# Design review: a minibinder against YicC

The starting design was a 94-residue minibinder that lay against the gammaproteobacterial protein YicC with its second helix and a four-stranded sheet. All structures and binding outcomes here were computed, and none was checked by experiment.

Target sequence: MIRSMTAYARREIKGEWGSATWEMRSVNQRYLETYFRLPEQFRSLEPVVRERIRTRLTRGKVECMLRF

Starting binder: HYKKFDFDKAYNEKKKKFKEKFGEDIEPSGVFDEDNKIFIMLGKRPDSDDLLIMGFKYKKDGSLDFLGSGIFKNEEDFAKMFEEALDDFIKLNQ

Co-folded model of the target and the binder:
Amino acid sequence: MIRSMTAYARREIKGEWGSATWEMRSVNQRYLETYFRLPEQFRSLEPVVRERIRTRLTRGKVECMLRF
Amino acid sequence: HYKKFDFDKAYNEKKKKFKEKFGEDIEPSGVFDEDNKIFIMLGKRPDSDDLLIMGFKYKKDGSLDFLGSGIFKNEEDFAKMFEEALDDFIKLNQ
Repeated sequence: MIRSMTAYARREIKGEWGSATWEMRSVNQRYLETYFRLPEQFRSLEPVVRERIRTRLTRGKVECMLRF
Repeated sequence: HYKKFDFDKAYNEKKKKFKEKFGEDIEPSGVFDEDNKIFIMLGKRPDSDDLLIMGFKYKKDGSLDFLGSGIFKNEEDFAKMFEEALDDFIKLNQ
């Protein structure tokens, strides 16, 4: 199903310690806007991930989460 | 089946192991994955990009068994996985 305004993707990271998941979702929006939900210790990833999104997407309200 | 998970007890008990492994100056946070019965401790070294993870399996008797630990550079370990998620995301938006 496509909402012409919503997309979703997920990628799991597994290790001996357990797992973590990158999760992305968006709704349509005229301009690019990015939000993050990361554990405090992982805040340094935010600028890296934001730049990657900025170079690949031109519009949308995008929420990125890293969950353990 | 399982005893109720006591977050504060688990955190206080396993914080010592975390600090022994990674450094006394690091204050970890904890997360409990109810579905997989895994208690995960997260940290960051104050003067580096190192991201620190330690995991424990929660047993039915309420005990926590050490699973493993890791040190990750955010660009190598998580950025690669993010790129794969971003690729999937872009396919779905096209």

Helix 2 supplied most of the interface, setting F78, F82, L86 and F89 against a largely hydrophobic surface formed by the target's strands and helix. Beside them, binder E83 and D87 formed salt bridges with target arginines. The binder's sheet covered the target's loop residues W17, P39, Q41, F42 and F68. Each step began from the best design so far, called the reference.

## Step 1: L42->N, A85->I

Binder L42, on strand 2, rested against target P39, F42 and F68, while A85, on helix 2, grazed target A9, R11, W22 and M24. The variant's predicted affinity fell sharply, and the starting design remained the reference. No reliable binding pose emerged. Asparagine may have been too polar for its patch, or isoleucine too large for its space.

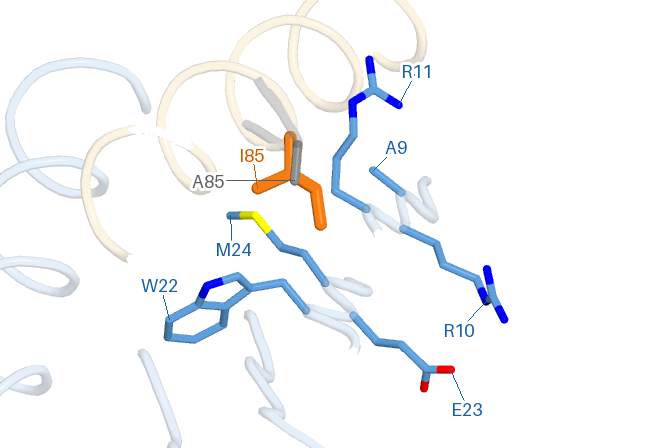
A85->I beside target A9, R11, W22 and M24, with the old side chain gray, the new one orange and target residues blue. In every panel, a dashed line is a polar contact in that particular model; some don't hold up in repeat predictions, and the text doesn't count them.

## Step 2: L92->F, N93->M

At the end of helix 2, L92 brushed target Y8 and N93 lay against target A7. Carrying both replacements, the binder was predicted to bind better and became the reference. Both new side chains contacted target A7, and binder F78 gained contact with target F68. More hydrophobic cover at the helix tip probably helped, though neither replacement was tested alone.

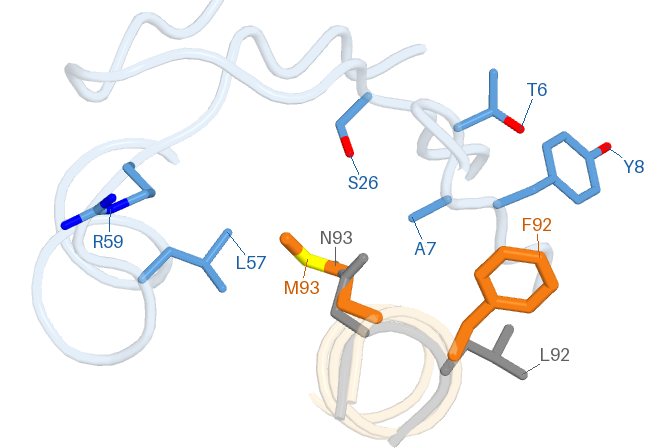
L92->F and N93->M near target T6, A7, Y8 and L57.

## Step 3: S29->I, N74->R

Binder S29, on strand 1, hydrogen-bonded to target Q41. N74, at the start of helix 2, hydrogen-bonded to target S44 and touched L45. The replacements impaired modelled binding and were dropped. I29 and R74 still touched target Q41 and L45, respectively, but both hydrogen bonds were gone, which plausibly explained the decline.

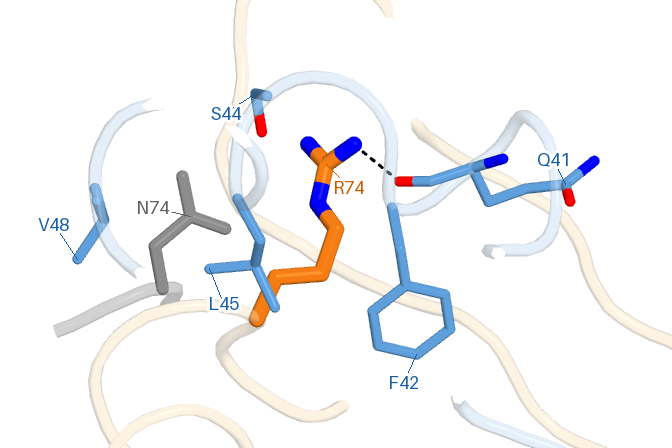
N74->R near target S44, L45 and V48.

## Step 4: L42->R, K44->R

On strand 2, L42 covered target P39, F42 and F68, and K44 leaned on target Q41. Predicted affinity dropped steeply, so the reference stood. The variant could not be placed with confidence. A charge on the nonpolar patch seemed a likelier cause than the conservative lysine replacement.

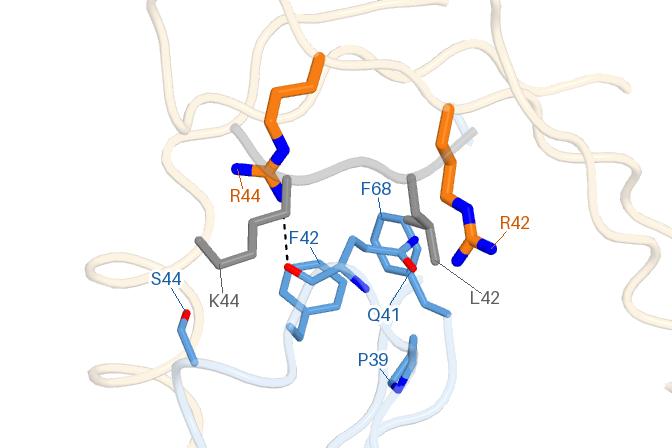
L42->R and K44->R with target P39, Q41, F42 and F68.

## Step 5: F78->Y, F92->L

Binder F78 sat among target I13, F42, L45, L66 and F68, with a backbone hydrogen bond to W22. Binder F92 touched target A7. With these replacements, the binder was expected to bind far worse than the reference and was set aside. It had no dependable pose. Since the starting design had accommodated L92, suspicion fell on the tyrosine hydroxyl entering a hydrophobic pocket.

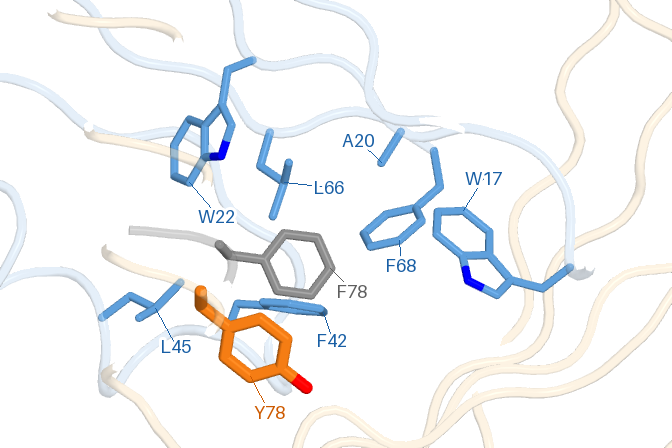
F78->Y among target W22, F42, L45, L66 and F68.

## Step 6: N74->Y, D88->Q

Binder N74 hydrogen-bonded to target S44, and D88, further along helix 2, formed a salt bridge with target R11. The change severely impaired predicted binding and was rejected. The complex was too uncertain to assign contacts. Tyrosine's bulk or the lost charge pair could have been responsible.

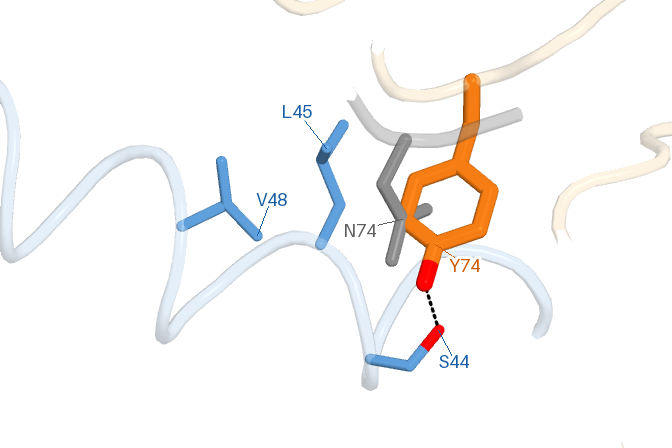
N74->Y beside target S44, L45 and V48.

## Step 7: F78->E, M81->Y

Binder F78 filled its hydrophobic pocket, and M81, one turn away, shared its contact with target I13. Computed affinity decreased greatly, leaving the reference unchanged. No convincing pose was found. Burying a carboxylate was probably costly, although the larger residue at 81 may have contributed.

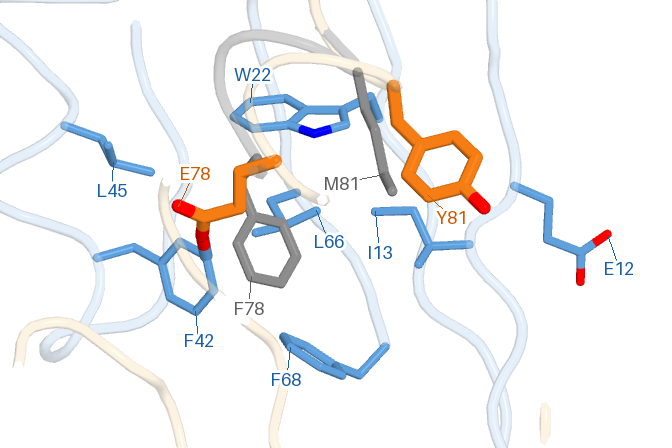
F78->E and M81->Y with target I13, W22, F42 and L66.

## Step 8: L42->F

Binder L42, nestled against target P39, F42 and F68, was this time replaced alone. Carrying phenylalanine, the binder was predicted to bind much worse, and leucine stayed. The variant lacked a reliable pose. Hydrophobicity was apparently not enough here: together with the asparagine and arginine variants, the result suggested a need for leucine's size and shape too.

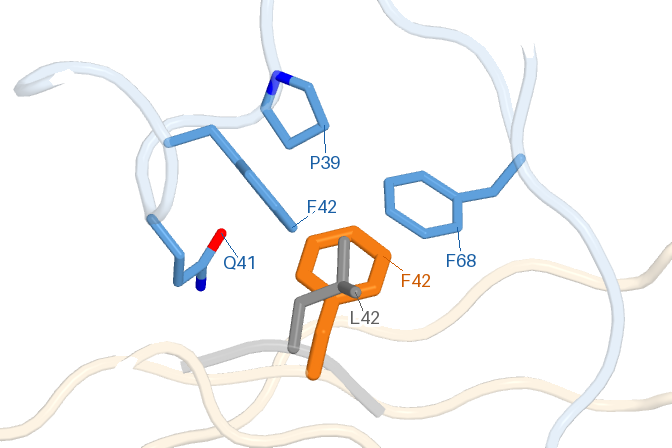
L42->F beside target P39, Q41, F42 and F68.

## Step 9: F89->S

F89, late in helix 2, spanned target A7, Y8, A9, M24, R25, S26 and L57. Replacing it brought a large loss in modelled binding, so the reference held. S89 reached only target M24, and contacts shifted elsewhere, with binder N74 losing its hydrogen bond to target S44. Serine most likely left the ring's space unfilled.

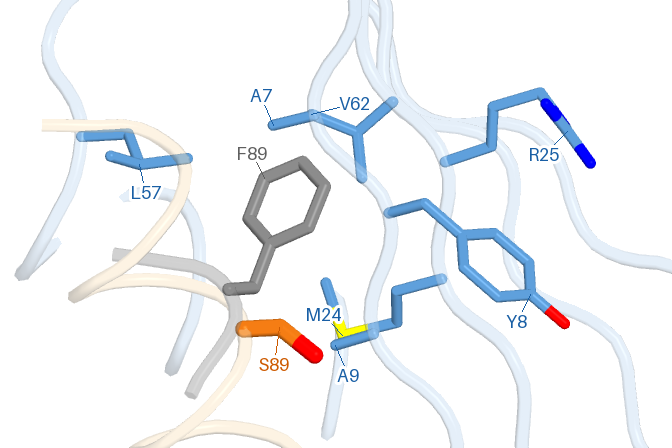
F89->S against target A7, Y8, A9, M24 and L57.

## Step 10: L52->E, D88->H

Binder L52, on strand 3, only skimmed target F42, while D88 paired with target R11. The variant's predicted affinity was far lower, and it was discarded. Its placement on the target was unresolved. Glutamate might have disturbed the binder's own sheet, or histidine might have cost the salt bridge.

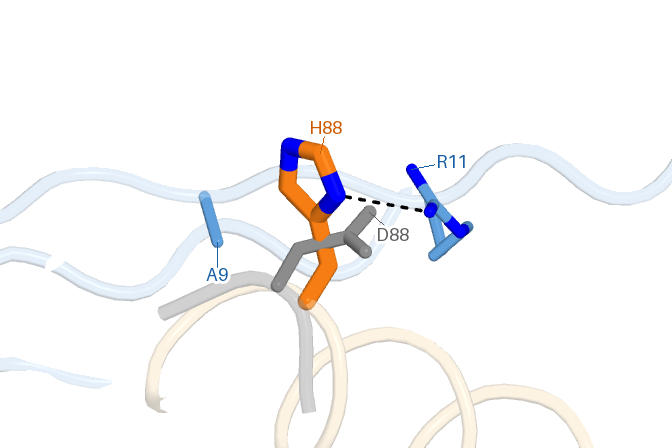
D88->H near target A9 and R11.

## Step 11: F72->Y

F72, on strand 4, lay against target W17. With tyrosine there, the binder was predicted to bind better and became the reference. Y72 kept that contact and added a hydrogen bond to W17, while binder L67 reached target W17 and binder M93 reached target L57. The hydroxyl probably helped because it found a partner without sacrificing the ring's packing.

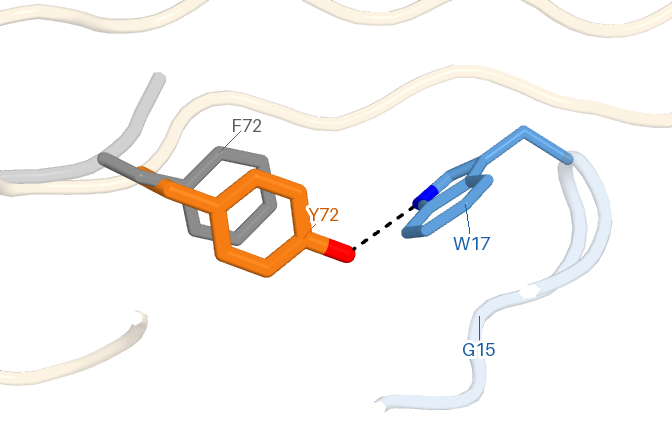
F72->Y beside target G15 and W17.

## Step 12: M81->F, D88->Y

Binder M81 touched target I13, and D88 formed its salt bridge with target R11. The two replacements heavily impaired computed binding and were not kept. F81 still met I13, but Y88 made no lasting target contact. The salt bridge from binder E75 to target R52 also disappeared, as did the contact of binder F92 with target A7. Lost charge pairing was a plausible cause, though crowding by F81 remained possible.

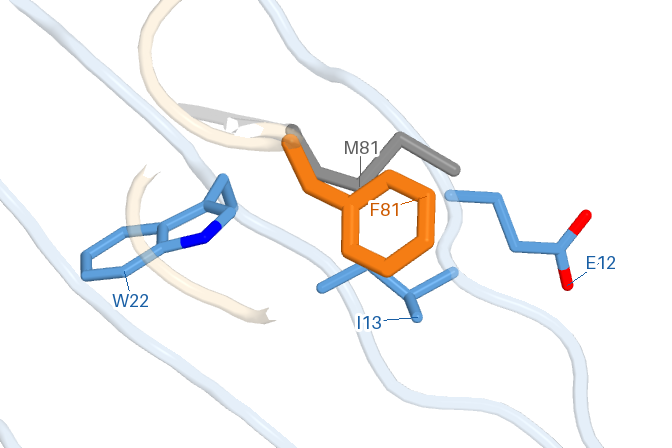
M81->F near target E12, I13 and W22.

## Step 13: L86->Q

L86, midway along helix 2, packed against target M24, R52 and R56. Predicted affinity decreased sharply, and leucine was retained. Q86 only grazed M24 and R52, and binder E75 lost its salt bridge to target R52. A polar amide apparently could not replace leucine against methionine and the arginines' aliphatic stems.

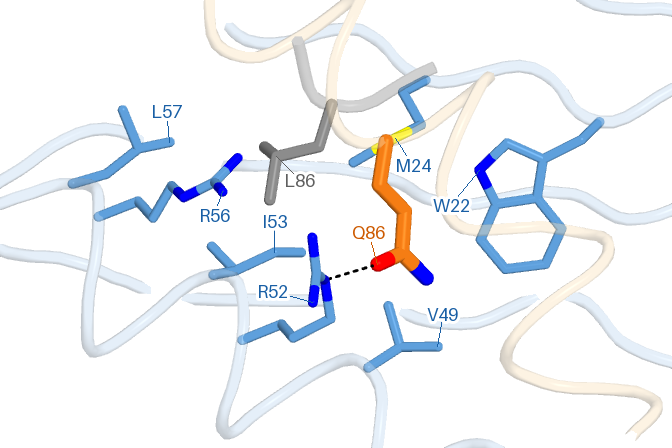
L86->Q among target M24, R52, I53 and R56.

## Step 14: S69->V, F78->Q

S69, on strand 4, lightly touched target W17, while F78 occupied the pocket around target F42 and L66. Carrying this pair, the binder was expected to bind far worse, and the reference stood. No trustworthy pose resulted. Polarity at 78 was again the likely problem, although valine could have added to it.

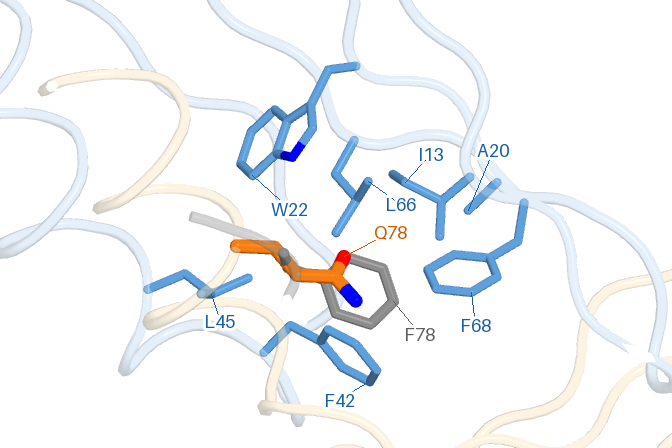
F78->Q, laid onto the reference's pose, with target I13, W22, F42 and L66.

## Step 15: N74->I, A85->V

Binder N74 hydrogen-bonded to target S44 and touched L45, and A85 rested on target R11. The change enhanced predicted binding, and both replacements were carried forward. I74 gave up the hydrogen bond and packed against target F42 and L45, while V85 reached target A9, R10, R11, W22 and M24. Binder L42 lost contact with target F42 but gained a backbone hydrogen bond to target Q41. Better nonpolar filling at either or both sites probably accounted for the gain.

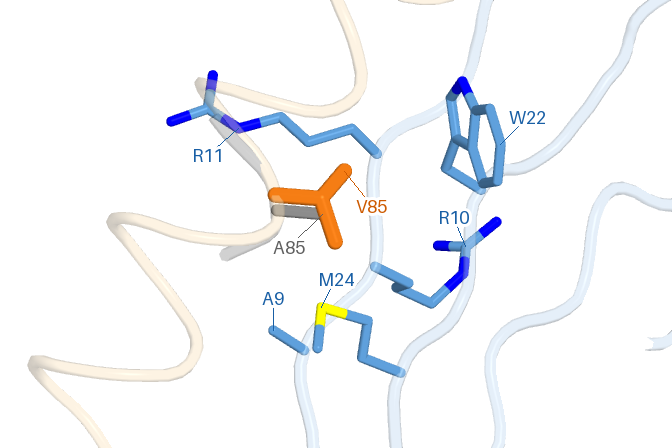
A85->V against target A9, R10, R11, W22 and M24.

## Step 16: I90->E

I90, near the end of helix 2, leaned on target R56 and L57. The variant's predicted affinity decreased, so isoleucine stayed. E90 kept both contacts, and both it and binder E83 gained salt bridges to R56. The contacts did not explain the loss, though partly burying a charge may have cost more than the pairing returned.

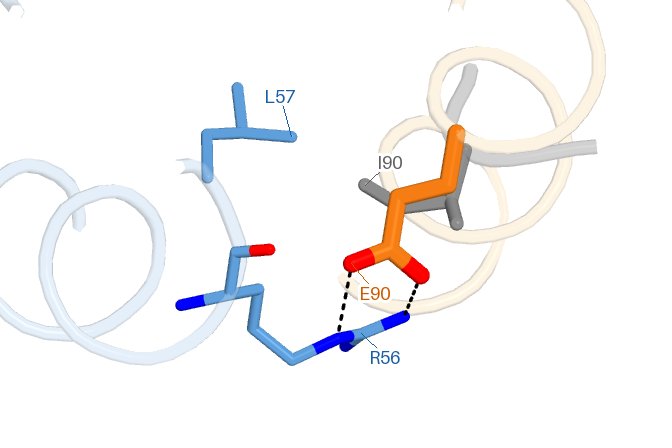
I90->E beside target R56 and L57.

## Step 17: Y11->K, S69->A

Binder Y11, on helix 1, had no persistent target contact, and S69 brushed target W17. With both replaced, the binder was modelled to bind worse than the reference and was dropped. K11 stayed off the interface, and A69 only skimmed target E16 and W17, so the contacts offered no clear reason.

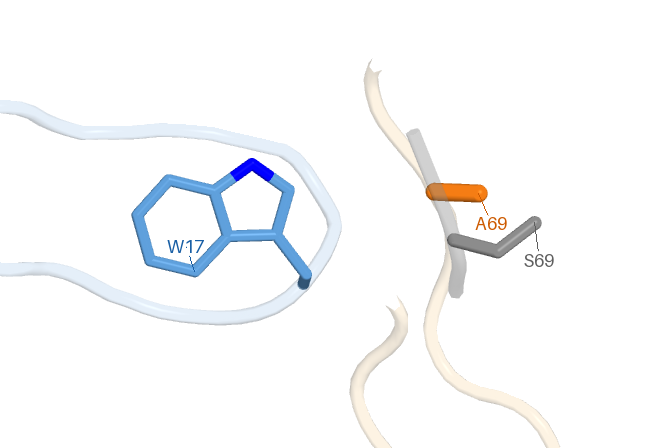
S69->A near target W17.

## Step 18: F78->L, M81->V

Binder F78 contacted target I13, F42, L66 and F68, and M81 lay against target R11, I13 and W22. The replacements greatly impaired predicted binding and were rejected. L78 touched target L45 but no longer F68, while V81 kept methionine's partners. Binder Y72 also lost its hydrogen bond to target W17. The smaller side chains may have underfilled the site and shifted the neighboring sheet.

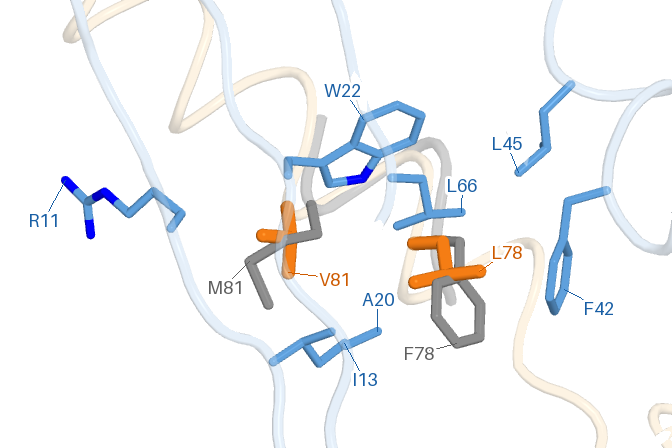
F78->L and M81->V with target R11, I13, W22, F42 and L66.

## Step 19: Y11->K, K14->N

Neither Y11 nor K14, both on helix 1, touched the target consistently. Predicted affinity was roughly maintained, and the reference was kept. The new residues also stayed clear of the interface. This tolerance of K11 suggested, without proving it, that S69->A had caused the decline in step 17.

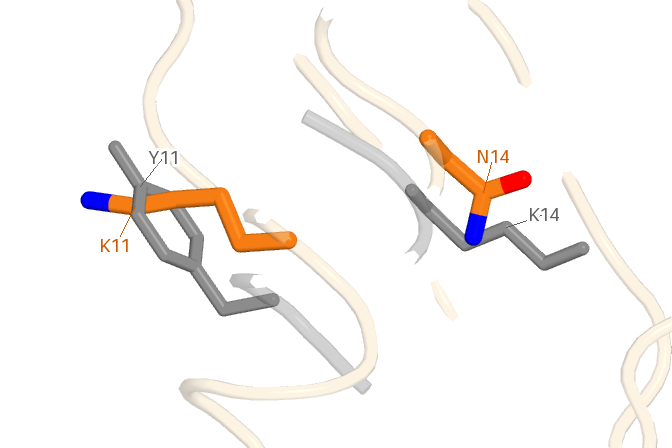
Y11->K and K14->N, with no target residue close enough to be drawn.

## The final design and what the target favored

The best design came from step 15. It carried F72->Y, N74->I, A85->V, L92->F and N93->M, and was predicted to bind far better than the start, with a confidently modelled interface.

Final binder: HYKKFDFDKAYNEKKKKFKEKFGEDIEPSGVFDEDNKIFIMLGKRPDSDDLLIMGFKYKKDGSLDFLGSGIYKIEEDFAKMFEEVLDDFIKFMQ

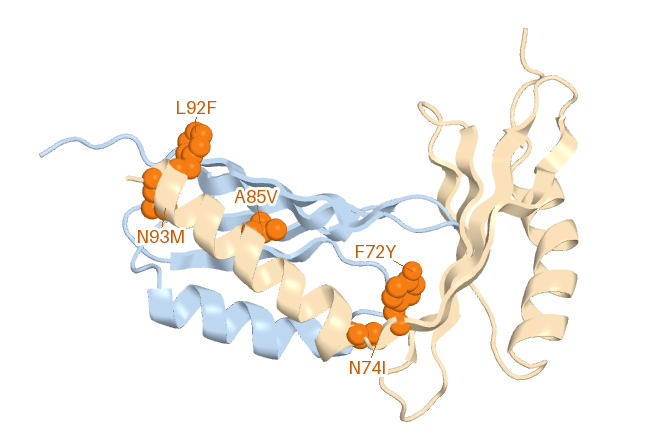
The final complex, with the target pale blue, the binder pale orange and side chains that differ from the start as orange spheres.

The predictions favored a continuous hydrophobic face on binder helix 2, built on F78, F82, L86 and F89. Single replacements supported leucine at 86 and a large ring at 89. Every variant lacking F78 fared far worse, though each carried a second replacement, and F82 was never varied. Gains came around this core, from I74 with V85 and from F92 with M93.

On the binder's sheet, the predictions favored leucine at 42, a tyrosine at 72 that could hydrogen-bond to target W17, and tentatively serine at 69. An acid at 88, facing target R11, also appeared worth keeping, on the evidence of paired replacements only. The models argued against polar or smaller residues in the helical core, an aromatic ring at 42, and trading the hydrophobic I90 for another salt bridge.